Student: The target is HmoA, a heme-degrading monooxygenase from Pseudomonadota: MIATIWRFRVRPEMATEFARAYGPRGDWVHLFERAPGYAGTELLKLHGEPATWLTIDRWQSEAHYAHAKASLADEYAALDRRCEAYTYDETWLGLHTVID

The starting binder is a nanobody: QVQLVESGGGLVQPGGSLRLSCAASGFDFSAYAMNWVRQPPGKGLEWVSGIAKRNGQTTYADSVEGRFTIIRDNDKKMVYLQMTSLKTEDTAVYYCAKDPFFAPFSPDYIRYLDSEGQGTQVTVSS

With each chain numbered sequentially, rather than by an antibody scheme, how does the binder sit?

Tutor: Its Lys53 and Arg54 form salt bridges with target Asp80, and Arg54 also with target Glu90. Binder Asn55 and Gln57 hydrogen-bond to the backbone of a target strand. Binder residues 100 to 104 span a target helix and the target's Trp6 and Trp92, while binder Tyr109 and Tyr112 rest on helical surface. All structures and outcomes here are computed predictions, untested by experiment.

Student: The first step is Arg54→Lys/Arg111→Asp/Tyr112→Asp. Arg54 has its salt bridges, Arg111 has no stable contact, and Tyr112 lies against target Ala70. What happens?

Tutor: The variant is less likely to bind, by the model. Lys54 pairs with target Glu90 but loses Asp80, and Asp112 only grazes the helix. Either loss could contribute. The start remains the working design.

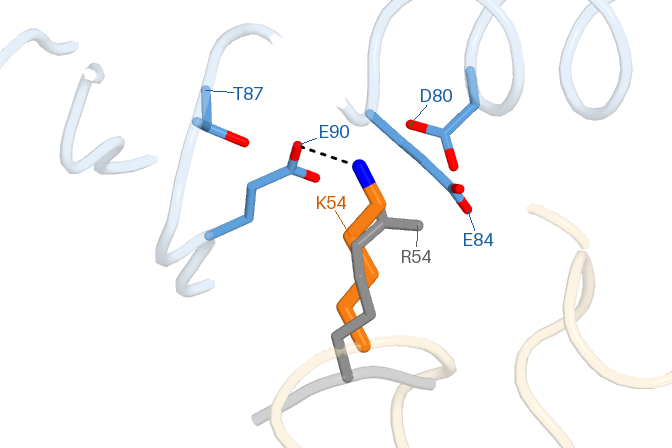
Arg54→Lys, with the old side chain gray, the new one orange, and target Asp80, Glu84 and Glu90 blue. Dashes in these pictures mark polar contacts in a single prediction; the text goes by what most predictions agree on, which may be fewer bonds.

Student: What about Pro100→His/Arg111→Ser? Pro100 sits against target Ala73 and Ala77.

Tutor: By the score, it is inferior. The binder cannot be placed reliably, so there are no contacts to explain why.

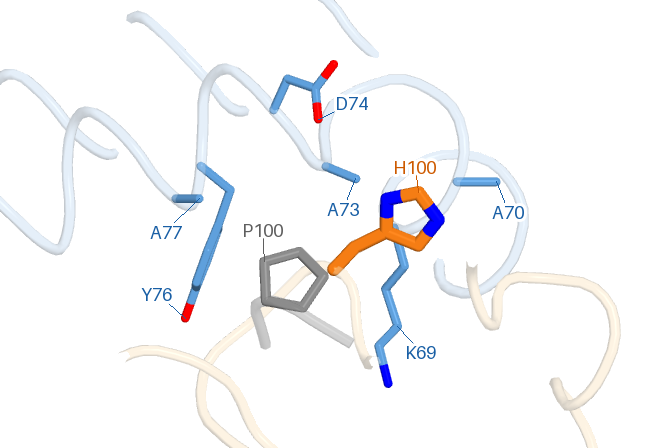
Pro100→His near target Ala73 and Ala77, with the variant laid onto the earlier pose.

Student: And Asp108→Leu/Arg111→Ser? Asp108 just brushes target Ala66.

Tutor: The score is essentially unchanged, so neither is kept. Leu108 reaches target Ala63, and Ser111 finds no steady partner. That small nonpolar contact seems insufficient to matter.

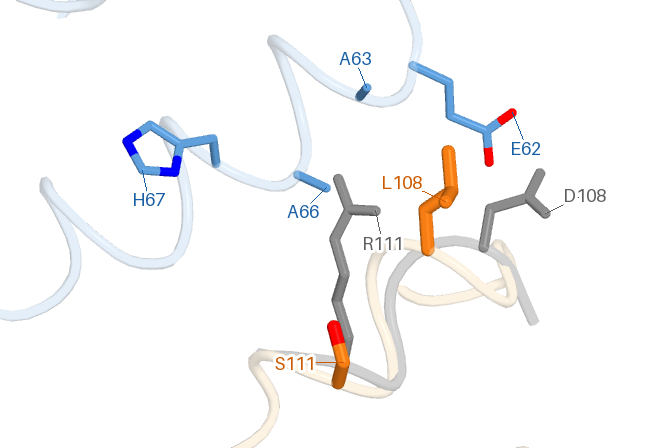
Asp108→Leu/Arg111→Ser, with target Glu62, Ala63, Ala66 and His67.

Student: Next is Asp108→Leu/Ile110→Leu/Arg111→Ser. Ile110 has no lasting contact with the target.

Tutor: This one is far more likely to bind, by the model, and becomes the working design. Leu108 covers target Ala63 and Ala66, while binder Tyr32, Pro100 and Tyr109 gain contacts with target Ala77, Tyr76 and Ala70, respectively. Only Ile110→Leu separates this from the previous step, so it makes the difference in this background. Leu110 itself has no steady contact; moving the side-chain branch away from the backbone may help the loop settle.

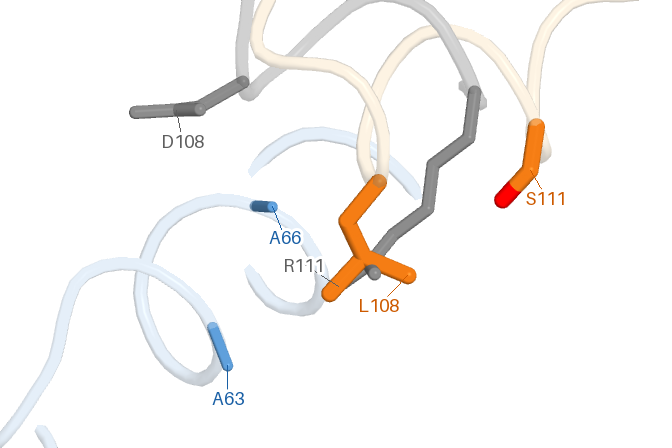
Asp108→Leu/Arg111→Ser with target Ala63 and Ala66, the old binder laid onto the new pose.

Student: How does Phe101→Trp/Leu108→Val fare? Phe101 touches target Lys69, Ala73 and Tyr76, and Leu108 covers those alanines.

Tutor: It is superior by the score, and both mutations join the working design. Trp101 contacts target Phe32, Tyr65, Lys69 and Tyr76, and hydrogen-bonds to the Lys69 backbone. Val108 keeps only target Ala66. A larger ring with an NH donor plausibly suits this aromatic site, though the mutations are not tested separately.

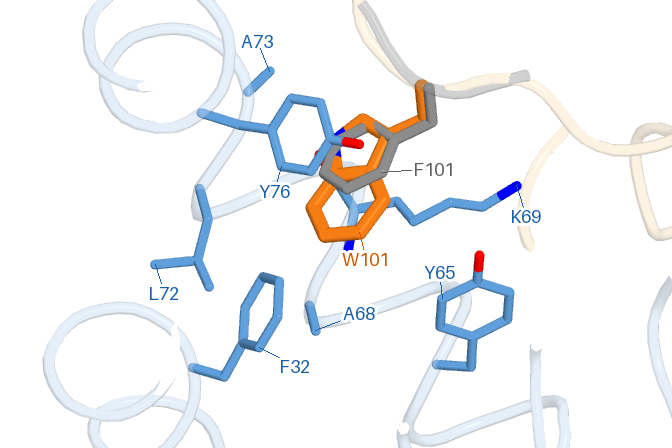
Phe101→Trp among target Phe32, Tyr65, Lys69 and Tyr76.

Student: Then comes Arg54→Lys/Phe102→Tyr/Tyr112→Thr. Arg54 now pairs with target Asp80, Glu84 and Glu90, Phe102 touches target Trp6 and Trp92, and Tyr112 meets target Ala70 and hydrogen-bonds to His67.

Tutor: The model makes binding far less likely. Lys54 trades the salt bridges for hydrogen bonds to target Glu84 and Thr87, Thr112 scarcely reaches the helix, and binder Trp101 loses its hydrogen bond. Tyr102 keeps both tryptophans, so the other mutations look more suspect. Lysine probably cannot span the acids as arginine's broad tip does.

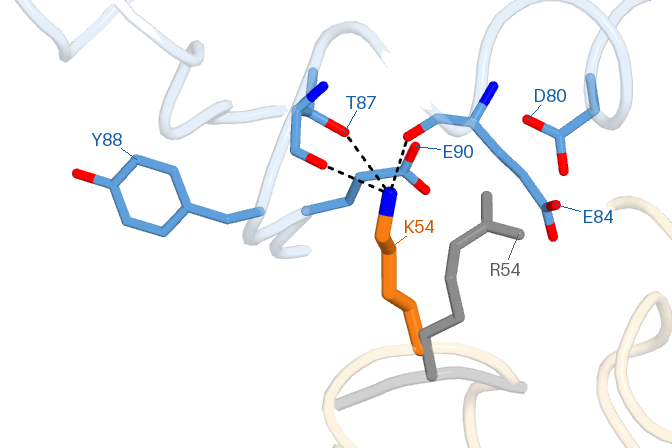
Arg54→Lys beside target Asp80, Glu84, Thr87 and Glu90.

Student: What of Pro100→His/Trp101→Phe? Pro100 lies along target Ala73, Tyr76 and Ala77, and Trp101 occupies the aromatic site.

Tutor: That pair scores as inferior to the working design. His100 keeps proline's partners, but Phe101 loses target Phe32, Tyr65 and the hydrogen bond. Binder Arg54 also gives up target Asp80 and Glu84. The smaller ring is a plausible cause, though histidine may contribute.

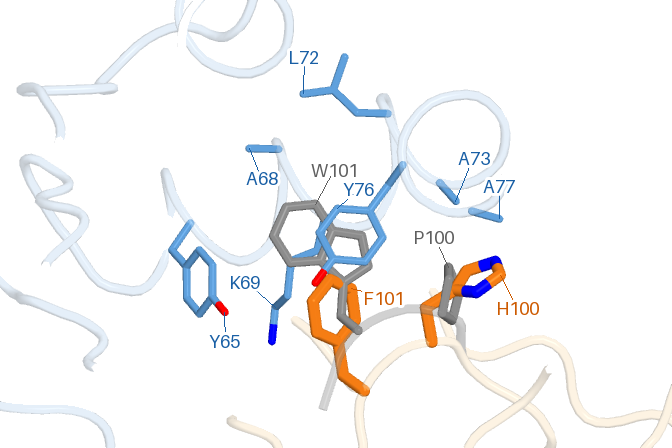
Pro100→His/Trp101→Phe with target Tyr65, Lys69, Ala73 and Tyr76.

Student: And Lys53→Tyr/Asn55→His/Pro100→Leu? Lys53 pairs with target Asp80, Asn55 bonds to the backbone of target Glu90, and Pro100 lines the helix.

Tutor: It is far inferior by the score, and no trustworthy placement emerges. Removing a charge while enlarging small interface residues may spoil the fit, but that is conjecture.

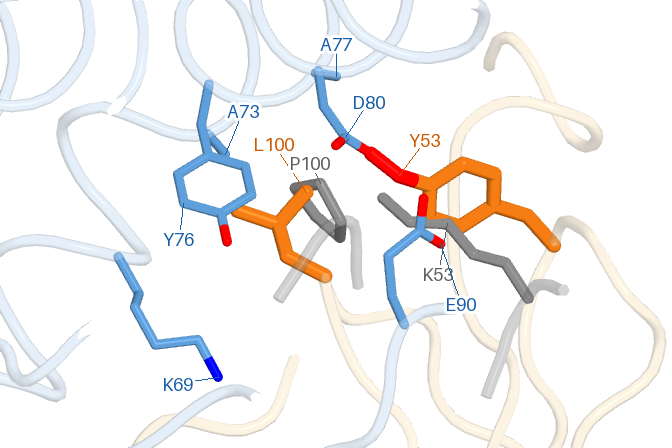
Lys53→Tyr/Pro100→Leu with target Ala73, Tyr76, Ala77 and Asp80.

Student: What does Phe102→Pro/Pro104→Ser/Ser106→Phe do? Phe102 meets both target tryptophans, Pro104 touches target Trp92, and Ser106 skims target Glu62 and Ala66.

Tutor: Binding becomes much less likely, by the model. Pro102 contacts target Tyr76 instead of the tryptophans, Ser104 stays on Trp92, and Phe106 finds target Leu95. Binder Tyr109 loses target Lys69 and Ala70. Losing the ring at 102 and relocating a proline probably alter both packing and loop shape.

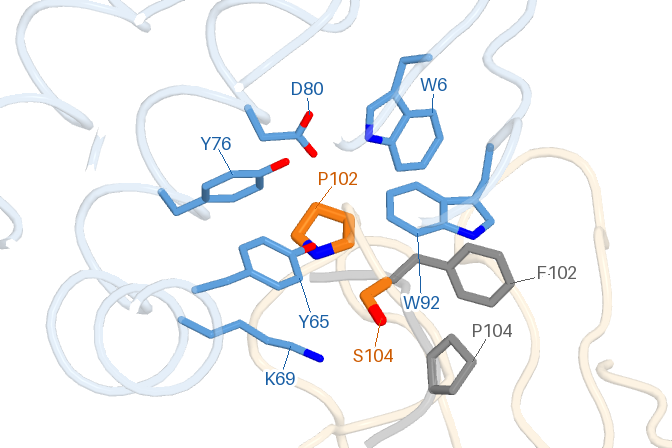
Phe102→Pro/Pro104→Ser near target Trp6, Tyr76 and Trp92.

Student: Consider Phe102→Tyr/Tyr109→Asp/Tyr112→Thr. Phe102 is on the tryptophans, Tyr109 covers target Ala66, Lys69 and Ala70, and Tyr112 holds target His67.

Tutor: By the score, this is far inferior. Tyr102 hydrogen-bonds to target Glu90 but leaves Trp92, Asp109 forms a salt bridge with target Lys69 but leaves Ala70, and Thr112 makes only glancing contact. The new polar links apparently cannot repay the lost aromatic packing.

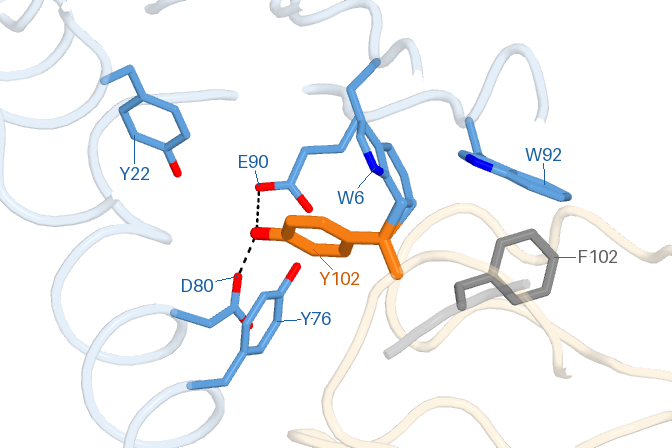
Phe102→Tyr among target Trp6, Asp80, Glu90 and Trp92.

Student: How about Ala31→Gly/Phe102→Pro/Ser111→Gly? Ala31 grazes target Arg81, Phe102 has its tryptophans, and Ser111 has no regular partner.

Tutor: The model rates it far less likely to bind. Pro102 again swaps the tryptophans for target Tyr76, and binder Arg54 loses its bridges to target Asp80 and Glu84. Neither glycine makes steady contact. The proline is the likeliest cause, though glycines may also loosen the loops.

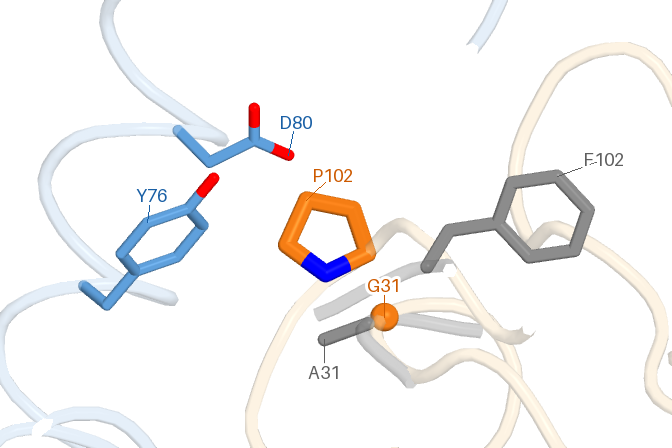
Ala31→Gly/Phe102→Pro with target Tyr76 and Asp80, the old binder laid onto the new pose.

Student: Next is Tyr32→Leu/Thr59→Arg. Binder Tyr32 only brushes target Ala77, and Thr59 rests on target Trp92.

Tutor: The result is inferior by the score. Leu32 has no stable contact, and Arg59 still meets Trp92. These small contact changes do not explain the drop.

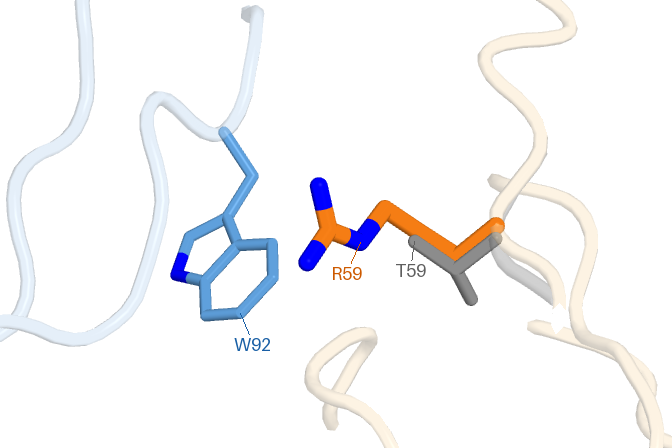
Thr59→Arg beside target Trp92.

Student: And Gln57→Met/Pro100→Asp/Trp101→Tyr? Gln57 touches target Trp92 and bonds to its backbone, while Pro100 and Trp101 share target Tyr76.

Tutor: It is much less likely to bind, by the model, which finds no dependable pose. Methionine lacks glutamine's hydrogen-bonding amide, and aspartate would bring charge to a nonpolar patch, but these explanations rest on chemistry alone.

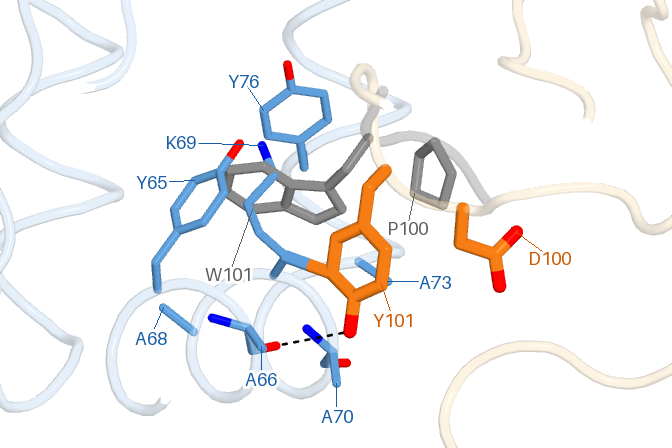
Pro100→Asp/Trp101→Tyr with target Tyr65, Lys69, Ala73 and Tyr76.

Student: What follows from Arg54→His/Pro100→Val/Tyr109→Trp? Arg54 holds the target's acids, Pro100 its Ala73, Tyr76 and Ala77, and Tyr109 its Ala66, Lys69 and Ala70.

Tutor: The score marks it as far inferior. His54 makes no salt bridges, Val100 loses target Ala77, and binder Trp101 loses its hydrogen bond. Trp109 gains a hydrogen bond to target Glu62, but the lost charge pairing probably outweighs it.

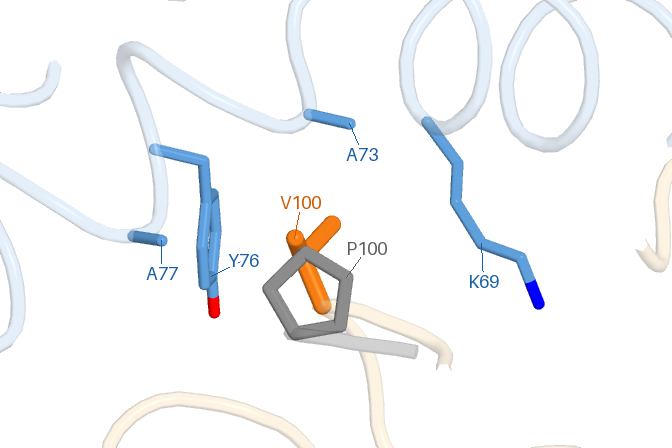
Pro100→Val near target Lys69, Ala73, Tyr76 and Ala77.

Student: What about Arg54→Leu/Trp101→Phe, at the acidic patch and the aromatic site?

Tutor: By the model, binding is far less likely. Leu54 touches target Glu90 but has no charge to pair with it, and Phe101 lacks target Phe32 and the hydrogen bond. Binder Lys53 picks up target Glu84, seemingly too little compensation.

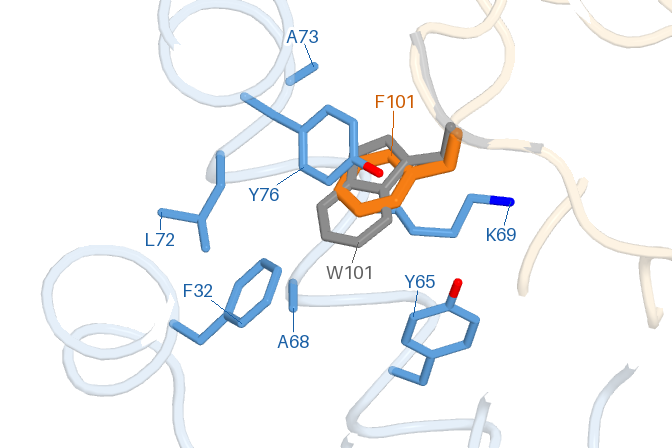
Trp101→Phe among target Phe32, Tyr65, Lys69 and Tyr76.

Student: And Trp101→Phe/Ala103→Pro? Trp101 fills that same site, and Ala103 lies on target Trp92.

Tutor: It comes out far inferior by the score. Pro103 keeps Trp92, but Phe101 loses target Phe32, Tyr65 and the backbone bond, and binder Tyr112 loses its bond to target His67. Proline may distort the loop, compounding the smaller ring's shorter reach.

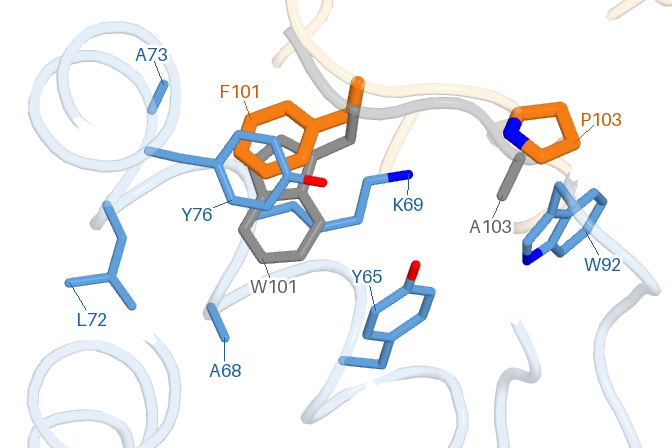
Trp101→Phe/Ala103→Pro with target Tyr65, Lys69, Tyr76 and Trp92.

Student: Which design is best overall?

Tutor: The working design from the fifth step, which is far more likely to bind than the start, by the model, and has a confidently predicted interface. It carries Phe101→Trp/Asp108→Val/Ile110→Leu/Arg111→Ser: QVQLVESGGGLVQPGGSLRLSCAASGFDFSAYAMNWVRQPPGKGLEWVSGIAKRNGQTTYADSVEGRFTIIRDNDKKMVYLQMTSLKTEDTAVYYCAKDPWFAPFSPVYLSYLDSEGQGTQVTVSS

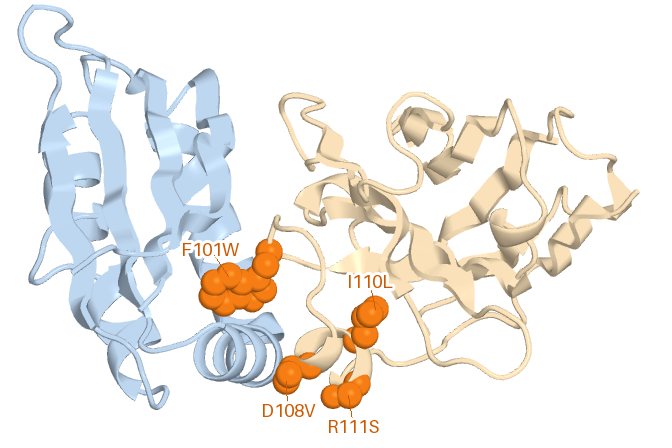
The final complex, with the target pale blue, the binder pale orange, and side chains that differ from the start as orange spheres.

Student: So what does this target want from a binder?

Tutor: The predictions favor positive charge from Lys53 and Arg54 facing target Asp80, Glu84 and Glu90, and the amides of Asn55 and Gln57 along the target's strand. They favor compact Pro100 against the helix, Trp101 reaching target Phe32 and Tyr65, and Phe102 on target Trp6 and Trp92, with small Ala103 and Pro104 alongside. Binder Tyr109 and Tyr112 supply broad rings for the helical surface, and Leu110 seems to help indirectly.

They disfavor variants that replace Arg54, shrink the ring at 101, put proline at 102, or exchange those tyrosines for short polar residues. Those mutations always come with others, so each one's share is inferred. In these predictions, a new polar contact does not make up for losing established salt bridges or aromatic packing.